# A nanobody against a Roseofilum DUF732 protein

The starting design is a nanobody that lays all three CDR loops across a largely helical face of its target, a DUF732 domain-containing protein from Roseofilum, and reaches both ends of the target chain. Structures and binding changes alike are computed here, not measured at the bench.

Target sequence: MNQSVSFDDFLPTLLTPVESQAYQAIGQEQALELGQQTCSALNSGQTLEEHVRNVAQQLVSDGITEEQAQAIGGLSGKVIVAAVATLCPQHTTQLQQLELPLR

Starting nanobody: EVQLVESGGGLVQAGGSLRLSCAASGFTLRPLNMYWYRQAPGKEREWVAAINIFGGTTYADSVKGRFTISRDNSKNTVYLQMNSLKPEDTAVYYCNVIAFDEDLNLVRYWGQGTQVTVSS

Predicted structure:
Amino acid sequence: MNQSVSFDDFLPTLLTPVESQAYQAIGQEQALELGQQTCSALNSGQTLEEHVRNVAQQLVSDGITEEQAQAIGGLSGKVIVAAVATLCPQHTTQLQQLELPLR
Amino acid sequence: EVQLVESGGGLVQAGGSLRLSCAASGFTLRPLNMYWYRQAPGKEREWVAAINIFGGTTYADSVKGRFTISRDNSKNTVYLQMNSLKPEDTAVYYCNVIAFDEDLNLVRYWGQGTQVTVSS
């Protein structure tokens, strides 16, 4: 029998080792909450491109080092992809704007 | 209807090579992650290798350096190049993918498997 894939099961499959360390540090509950915020933004009419830009701006505003930004930024991008794929898949066509090979 | 069709299994001498293929068809959207698992007689199915939608690859320790996973998105096909085969690699090898179903749920799909037998 085929088994459905949740956000918590899918997200780790996308991460590099350094992104996985960042994920372990923030935890599953925080990552899921960020994913739900992605879906809320998209459901309210924000484009995926606008949401990605807002997340990136928030990371810059938080004053983290460049090394921290790569791990946290990478994790944030993967959270967005996993959220669209598992929590709000009606928005999956927008993932193609991020050059993901869905077609 | 969704299909995963494995091929490339067979009998090979220790030290030899095989290339497994798994063609995915019938999916509305291209599979996101693709995997190889294997199951030796009397053992639980174990993960062997993964390739995600970003092209990132990971391997079980027992196959690192000997096996290579790759994908061809134009054919919706995942491959497993198996080099330096050992009798311990004898197993049924299963293709597995994460892909959307017709209702846009993200679901894991399994192939029927292909036998690999490595003789000493």

Numbering is sequential along each chain and follows no antibody scheme. In CDR1, Arg30 hydrogen-bonds to the backbone of the target's C-terminal tail, Leu32 rests on target Phe10, and Asn33 hydrogen-bonds to target Thr13. CDR2 sets Phe54 among target Leu14, Lys78, Val81 and Leu100. CDR3 puts Phe100 against target Ala85 and Thr92, then runs beside the target's N-terminal segment, pairing backbone with backbone.

Each trial modifies the current lead, the best design so far, and is compared with it. Substitutions are carried forward only when the prediction improves.

## The target's two termini

In the first trial, the Arg108→Tyr variant is expected to show stronger binding than the starting design. Arg108, in CDR3, makes a main-chain hydrogen bond with target Gln3, whereas the tyrosine lies against target Val5. An aromatic ring probably suits that nonpolar side chain better than a charged group does. Across the interface, binder Arg30 loses its hydrogen bonds to the target's tail, yet the variant becomes the current lead.

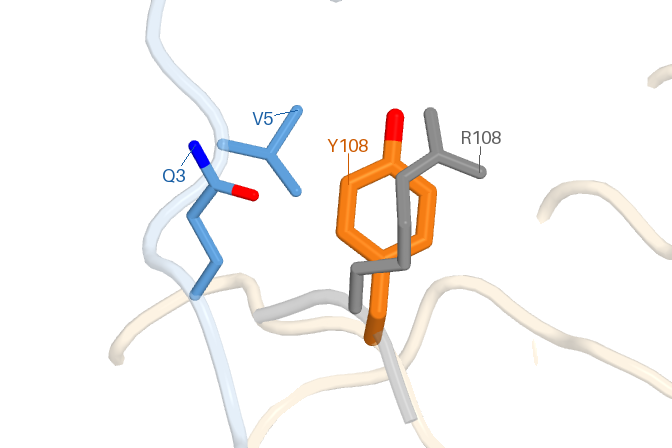
Arg108→Tyr beside target Gln3 and Val5, with the old side chain in gray, the new one in orange and target residues in blue. Here and below, any dashes link polar atoms that lie close in one sampled model; a bond that most other predictions lack is treated as absent in the text.

With Arg30→Ser, predicted binding drops sharply. Arg30 has no persistent contact in the current lead, and the serine variant cannot be placed reliably on the target, so the contacts do not explain the loss. The starting structure does suggest that a long side chain here can reach the tail, which serine may be too short to do.

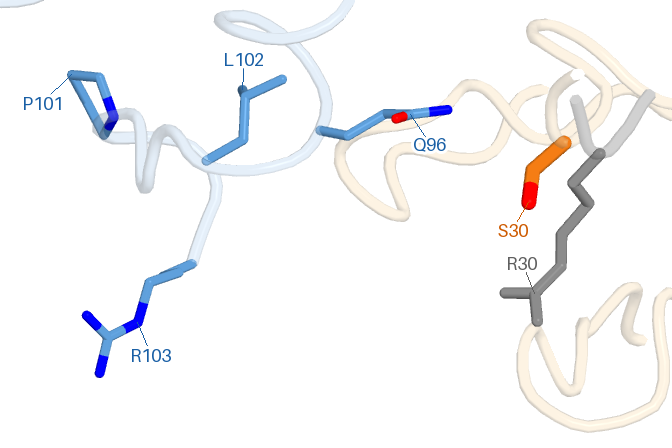
Arg30→Ser near target Gln96, Pro101, Leu102 and Arg103.

## The helical face

The Asn33→Ile + Phe100→Met variant is predicted to bind far less tightly than the current lead, and it finds no convincing pose. Isoleucine cannot reproduce the asparagine's hydrogen bond to target Thr13, while methionine puts a flexible chain where a flat ring covered target Ala85 and Thr92. Either could matter, and this trial cannot separate them.

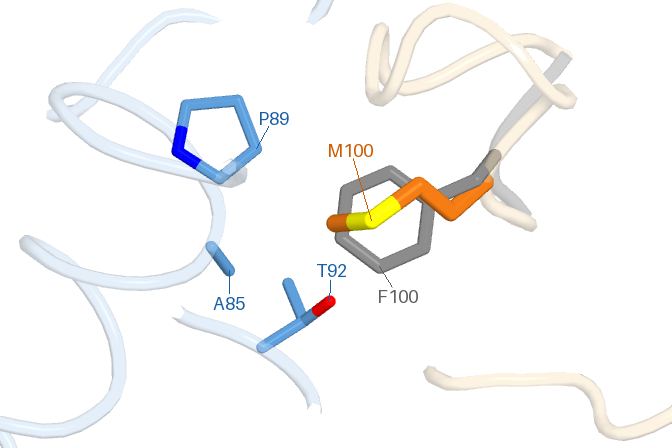
Phe100→Met, laid onto the earlier design's pose, with target Ala85, Pro89 and Thr92.

For Pro31→Thr + Phe54→Leu, the computed verdict is strongly detrimental, and the binder's placement becomes uncertain. Pro31 makes no lasting contact, though its ring may help shape CDR1. Phe54 sits among target Leu14, Lys78, Val81 and Leu100, where leucine would offer less surface. Loop shape, packing or both may suffer.

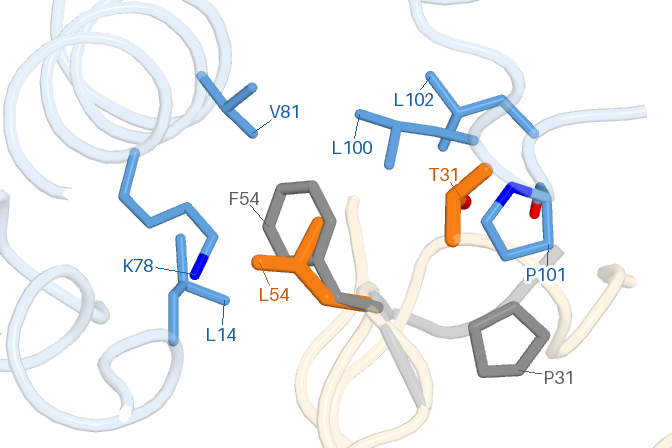
Phe54→Leu + Pro31→Thr, superposed on the earlier pose, with target Leu14, Lys78, Val81, Leu100, Pro101 and Leu102.

The Phe54→Gln variant's modelled engagement with the target fades badly, leaving no well-defined complex. The ring's neighbours on the target are aliphatic, if we include the hydrocarbon stem of Lys78. A polar amide would presumably have to shed water there without finding good hydrogen-bond partners in return.

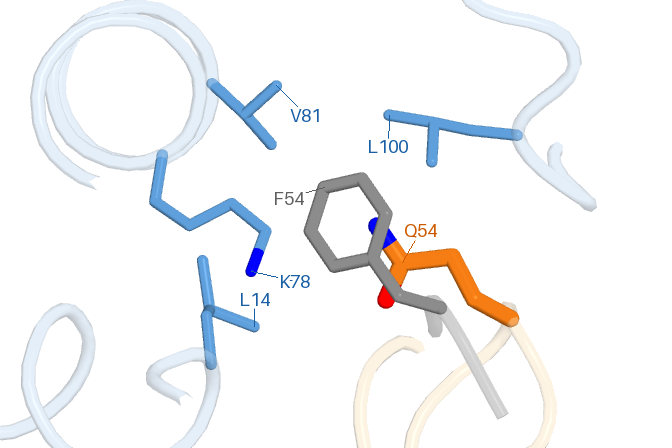
Phe54→Gln, laid onto the earlier pose, among target Leu14, Lys78, Val81 and Leu100.

## CDR1 and the margins of the site

Leu29→Phe + Asn105→Val improves predicted binding. In CDR1, Leu29 only grazes target Thr92, but phenylalanine reaches from the target's helical Thr92 and Thr93 to Leu102 and Arg103 in its tail. Next door, binder Arg30 recovers its hydrogen bonds to that tail. In CDR3, Asn105 has no regular partner, and valine merely brushes target Ser4. The contacts point toward the larger ring, although neither substitution is tested alone. Both enter the current lead.

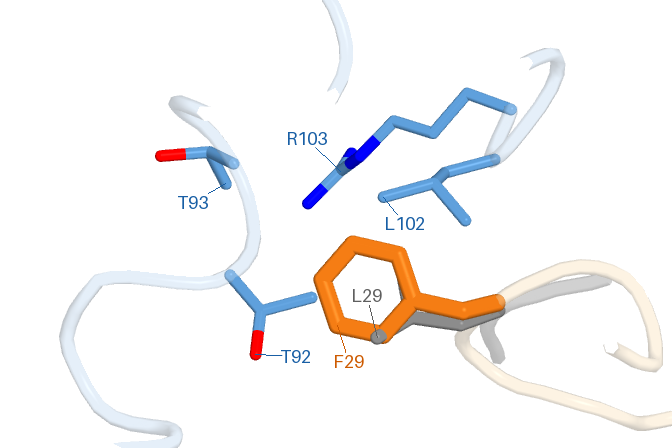
Leu29→Phe with target Thr92, Thr93, Leu102 and Arg103.

The Arg30→Phe + Val105→Pro variant is expected to show much weaker binding than the current lead, and no dependable pose emerges. Phenylalanine cannot donate the arginine's hydrogen bonds to the backbone of target Pro101 and Arg103. Val105 has little contact to lose, but proline restricts the backbone and might distort CDR3 just before it pairs with the target.

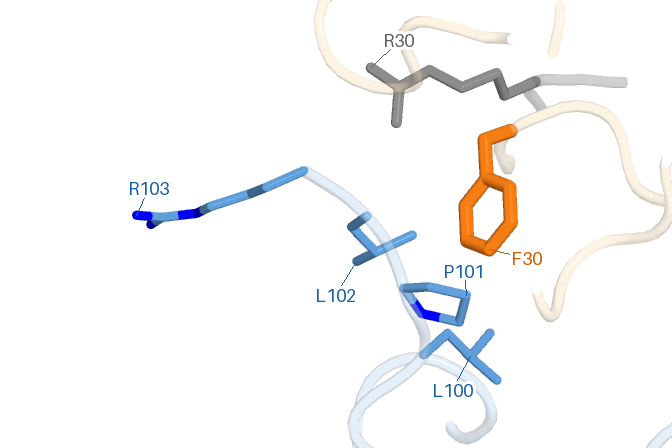
Arg30→Phe beside target Leu100, Pro101, Leu102 and Arg103.

Given Thr57→Ile, computed binding rises. Neither residue at this CDR2 position touches the target consistently, so the contacts offer no explanation. Isoleucine keeps threonine's β-branching while dropping its hydroxyl, and an indirect effect on the loop is conceivable. Ile57 joins Phe29, Val105 and Tyr108 in the current lead.

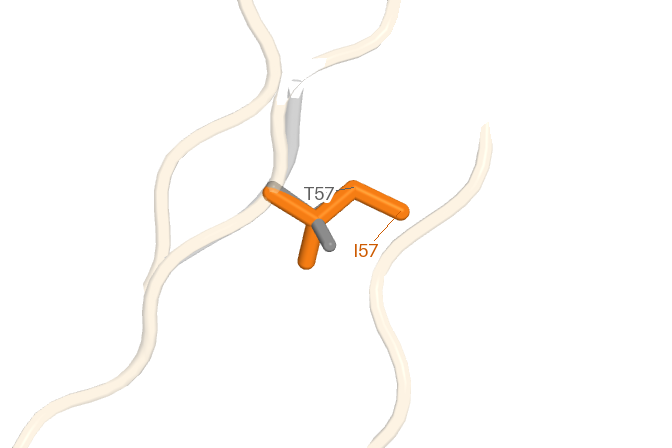
Thr57→Ile, with no target residue close enough to be drawn.

## Where CDR3 and CDR1 meet the target

The Leu106→Tyr variant is predicted to bind much less tightly than the current lead. Leu106 pairs its backbone with target Val5 and tucks its side chain against target Val5 and Phe10. The tyrosine variant has no trustworthy pose to inspect, but a longer, hydroxyl-tipped ring may fit this nonpolar spot poorly and pull the backbones apart.

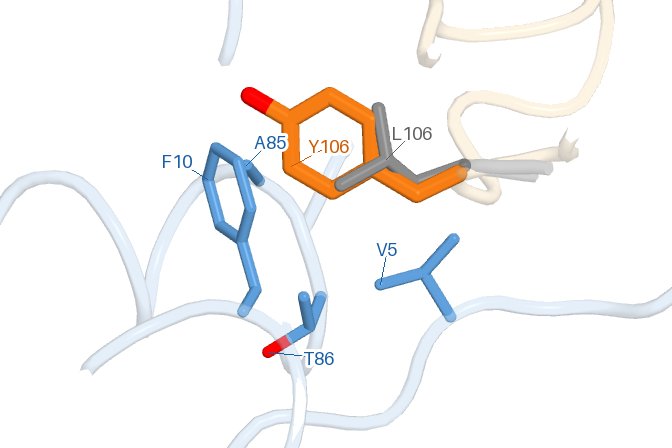
Leu106→Tyr, superposed on the earlier pose, with target Val5, Phe10, Ala85 and Thr86.

For Arg30→Phe alone, the computed verdict is detrimental. The arginine's hydrogen bonds and packing along target Pro101 to Arg103 disappear, and the ring finds no stable contact in their place. Binder Phe29 also leaves target Thr92, Leu102 and Arg103 and picks up Gln96, so the arginine seems to help keep its neighbour seated. The loss is milder than with Val105→Pro included, suggesting that the proline adds harm of its own.

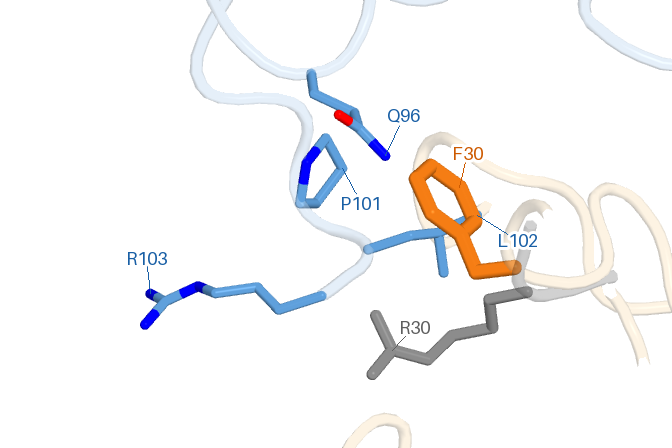
Arg30→Phe near target Gln96, Pro101, Leu102 and Arg103.

With Tyr35→Thr + Phe100→Arg, modelled engagement fades severely, and the binder has no clear position on the target. Tyr35 only skims target Thr13, whereas Phe100 lies on target Ala85 and Thr92. Putting a charge against that small, uncharged patch is a plausible cause, but shrinking the tyrosine could also disturb the nanobody's own packing.

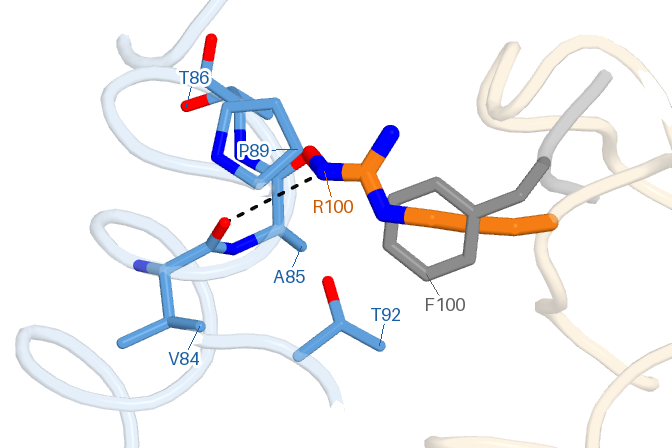
Phe100→Arg with target Val84, Ala85, Thr86, Pro89 and Thr92.

Leu104→Asn greatly weakens predicted binding. The leucine, in CDR3, rests on target Pro89. Asparagine keeps that contact and even adds a hydrogen bond to the proline's backbone, so local contacts alone do not account for the result. Farther off, binder Ile53 gains target Leu14, while binder Phe29 exchanges target Thr92, Leu102 and Arg103 for Gln96. The new hydrogen bond apparently cannot offset a more polar side chain and the rearrangement around CDR1.

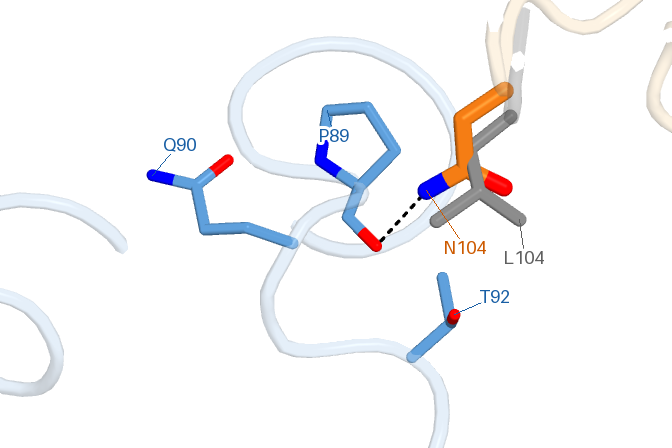
Leu104→Asn beside target Pro89, Gln90 and Thr92.

## The target's N-terminal segment

The Tyr108→Arg reversion is expected to show weaker binding than the current lead. By this stage Tyr108 makes main-chain hydrogen bonds to target Asn2 and Gln3 and lies against target Gln3 and Val5. Arginine retains only the backbone pairing with Gln3, and binder Val107 slips off target Gln3 and Ser4. This agrees with the first trial and suggests that the ring helps settle the whole segment.

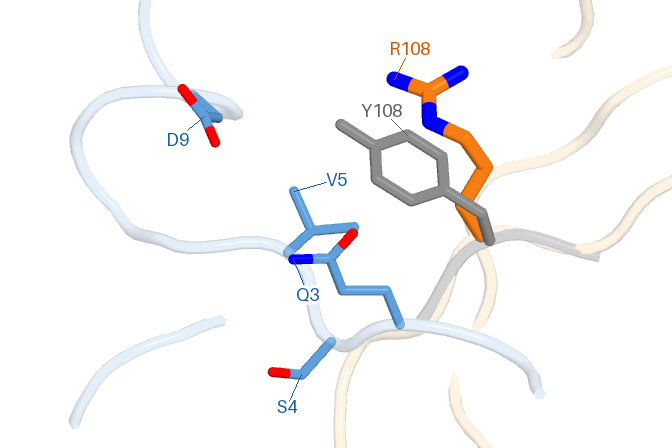
Tyr108→Arg with target Gln3, Ser4, Val5 and Asp9.

With Val107→Gly, predicted binding drops steeply, and no reliable pose remains. Valine sits against target Asn2, Gln3 and Ser4, between binder residues that pair with the target's backbone. Glycine removes that packing surface and probably loosens a stretch that β-branched valine helps keep extended.

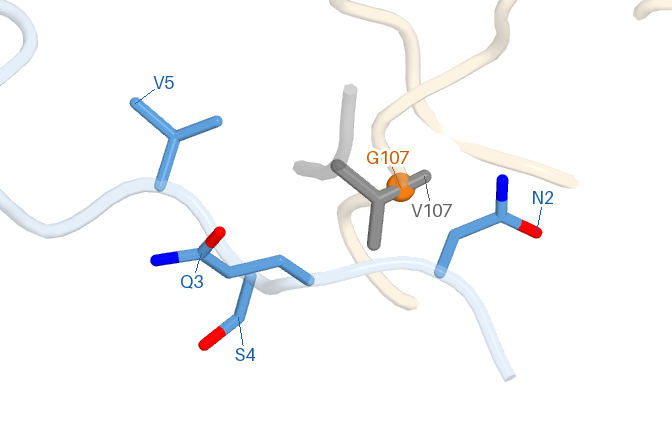
Val107→Gly, laid onto the earlier pose, with target Asn2, Gln3, Ser4 and Val5.

The Val107→Trp variant is predicted to bind far less tightly than the current lead. Tryptophan still touches target Gln3 and Ser4 but loses target Asn2, to which binder Tyr108 no longer hydrogen-bonds. Binder Phe29 also parts from target Thr92. Taken with the glycine trial, this suggests that the position needs a compact side chain, with little tolerance for either extreme of size.

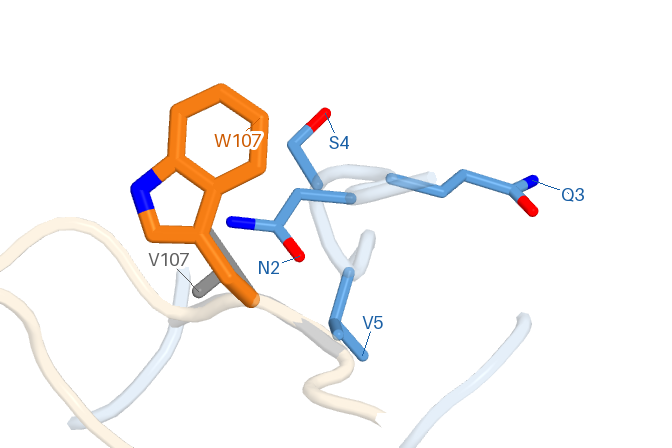
Val107→Trp with target Asn2, Gln3, Ser4 and Val5.

For the double reversion Phe29→Leu + Tyr108→Arg, the computed verdict is detrimental. Leucine makes only glancing contact with target Thr92 and Leu102, where the ring bridged helix and tail. Arginine again keeps just the backbone bond to target Gln3, and binder Val107 loses target Gln3 and Ser4. Since Tyr108→Arg is unfavorable by itself, the share belonging to position 29 remains uncertain.

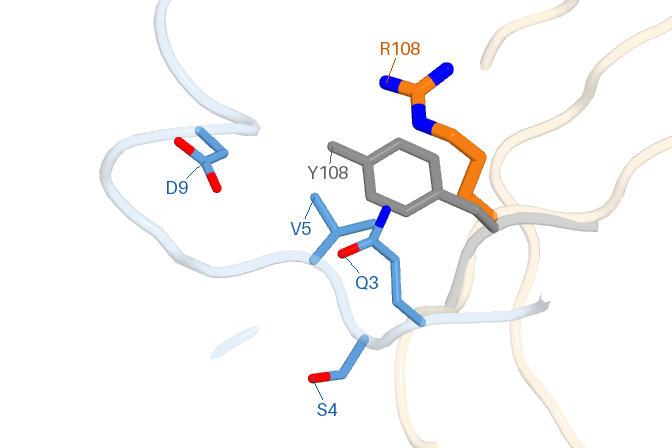
The Tyr108→Arg substitution beside target Gln3, Ser4, Val5 and Asp9.

## The C-terminal tail and neighbouring helices

The Arg30→Trp + Tyr35→Leu variant's engagement is predicted to fade. Tryptophan lies against target Pro101 and Arg103 but makes none of the arginine's hydrogen bonds, and leucine gives up the tyrosine's faint touch on target Thr13. Binder Phe29 loses target Leu102 and Arg103, and binder Ile53 loses target Leu100. Packing alone may hold the tail less well, though the two substitutions cannot be disentangled.

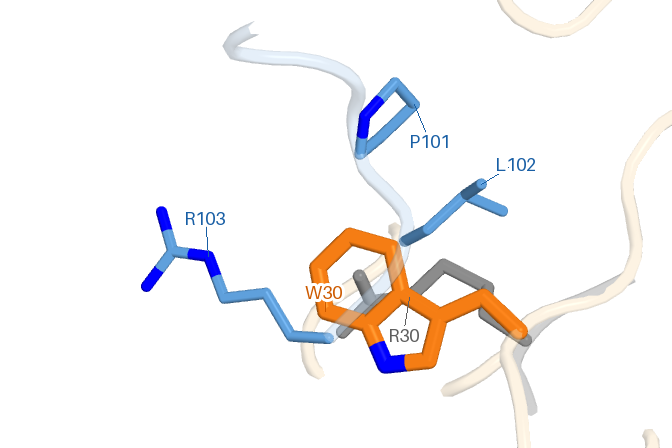
Arg30→Trp beside target Pro101, Leu102 and Arg103.

Phe54→Leu by itself weakens computed binding. Leucine keeps target Leu14 and Lys78 but falls short of Val81 and Leu100. Binder Arg30 loses its hydrogen bond to target Pro101, binder Ile53 its packing there, and binder Tyr108 its hydrogen bond to target Asn2. Leucine fares better than glutamine did against an earlier lead, so both nonpolar character and size appear to count. The heavier loss alongside Pro31→Thr hints that the proline matters too.

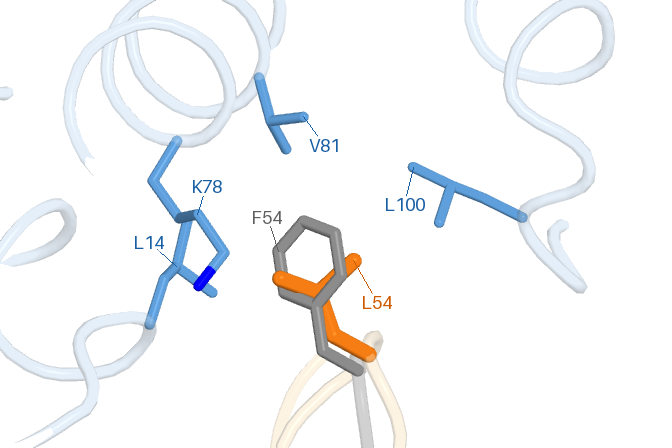
Phe54→Leu among target Leu14, Lys78, Val81 and Leu100.

The Phe100→Pro variant is expected to show weaker binding than the current lead. Proline keeps none of the ring's contact with target Ala85 and Thr92. Binder Ile53 gains target Leu14, but binder Phe29 loses target Leu102 and Arg103, and binder Arg30 loses its hydrogen bond to target Pro101. The phenylalanine probably both covers its own patch and helps position CDR1.

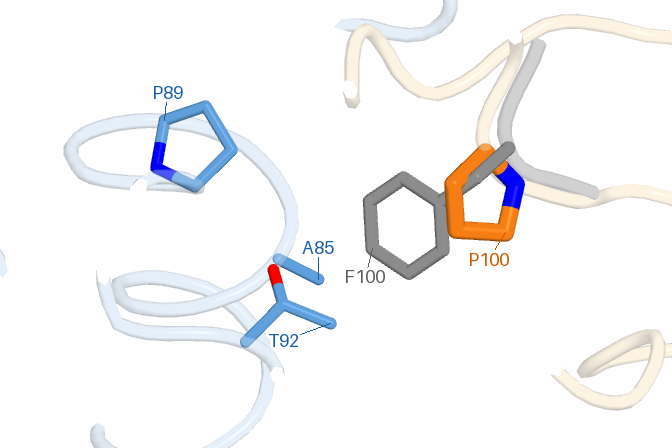
Phe100→Pro with target Ala85, Pro89 and Thr92.

## The interface as a whole

The best design is the one reached in the eighth trial, carrying Leu29→Phe + Thr57→Ile + Asn105→Val + Arg108→Tyr. Its predicted binding is far better than that of the starting design, and its interface is modelled with confidence.

Final nanobody: EVQLVESGGGLVQAGGSLRLSCAASGFTFRPLNMYWYRQAPGKEREWVAAINIFGGITYADSVKGRFTISRDNSKNTVYLQMNSLKPEDTAVYYCNVIAFDEDLVLVYYWGQGTQVTVSS

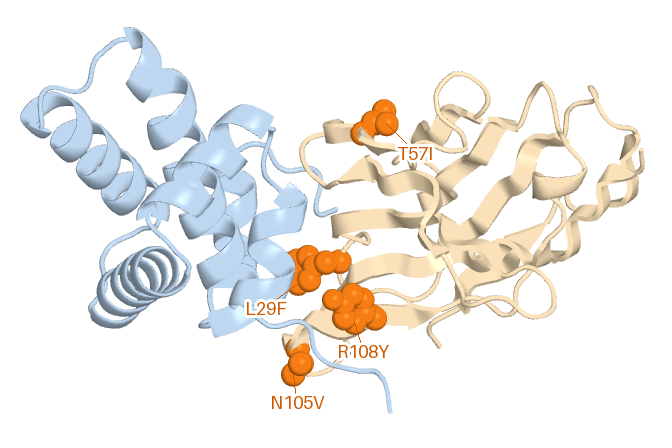
The final complex, with the target in pale blue, the binder in pale orange and side chains that differ from the start as orange spheres.

The predictions favor a binder that covers the target's helical face with nonpolar side chains while holding both ends of its chain. On and beside the helices, they prefer phenylalanine at binder positions 54 and 100 and leucine at 104. Binder Asn33 and Asn52 supply hydrogen bonds to target Thr13, though neither is tested alone. At the C-terminal tail, they favor binder Arg30 as a long hydrogen-bond donor, with Phe29 bridging to the nearby helix. Along the N-terminal segment, they favor a backbone-paired CDR3 bearing aliphatic Leu106, compact Val107 and aromatic Tyr108. Binder Ile57 helps for reasons the contacts do not reveal, and the gain from Phe29 cannot be separated from that of Val105.

The predictions argue against smaller or polar replacements at binder position 54, loss of the aromatic ring at 100, asparagine at 104, tyrosine at 106, arginine at 108, extremes of size at 107, and serine or aromatics at 30. Removing the proline at 31 or adding one at 105 also looks risky. Any new contact is best judged against the whole interface, because in these models a substitution in one loop often loosens the hold of another.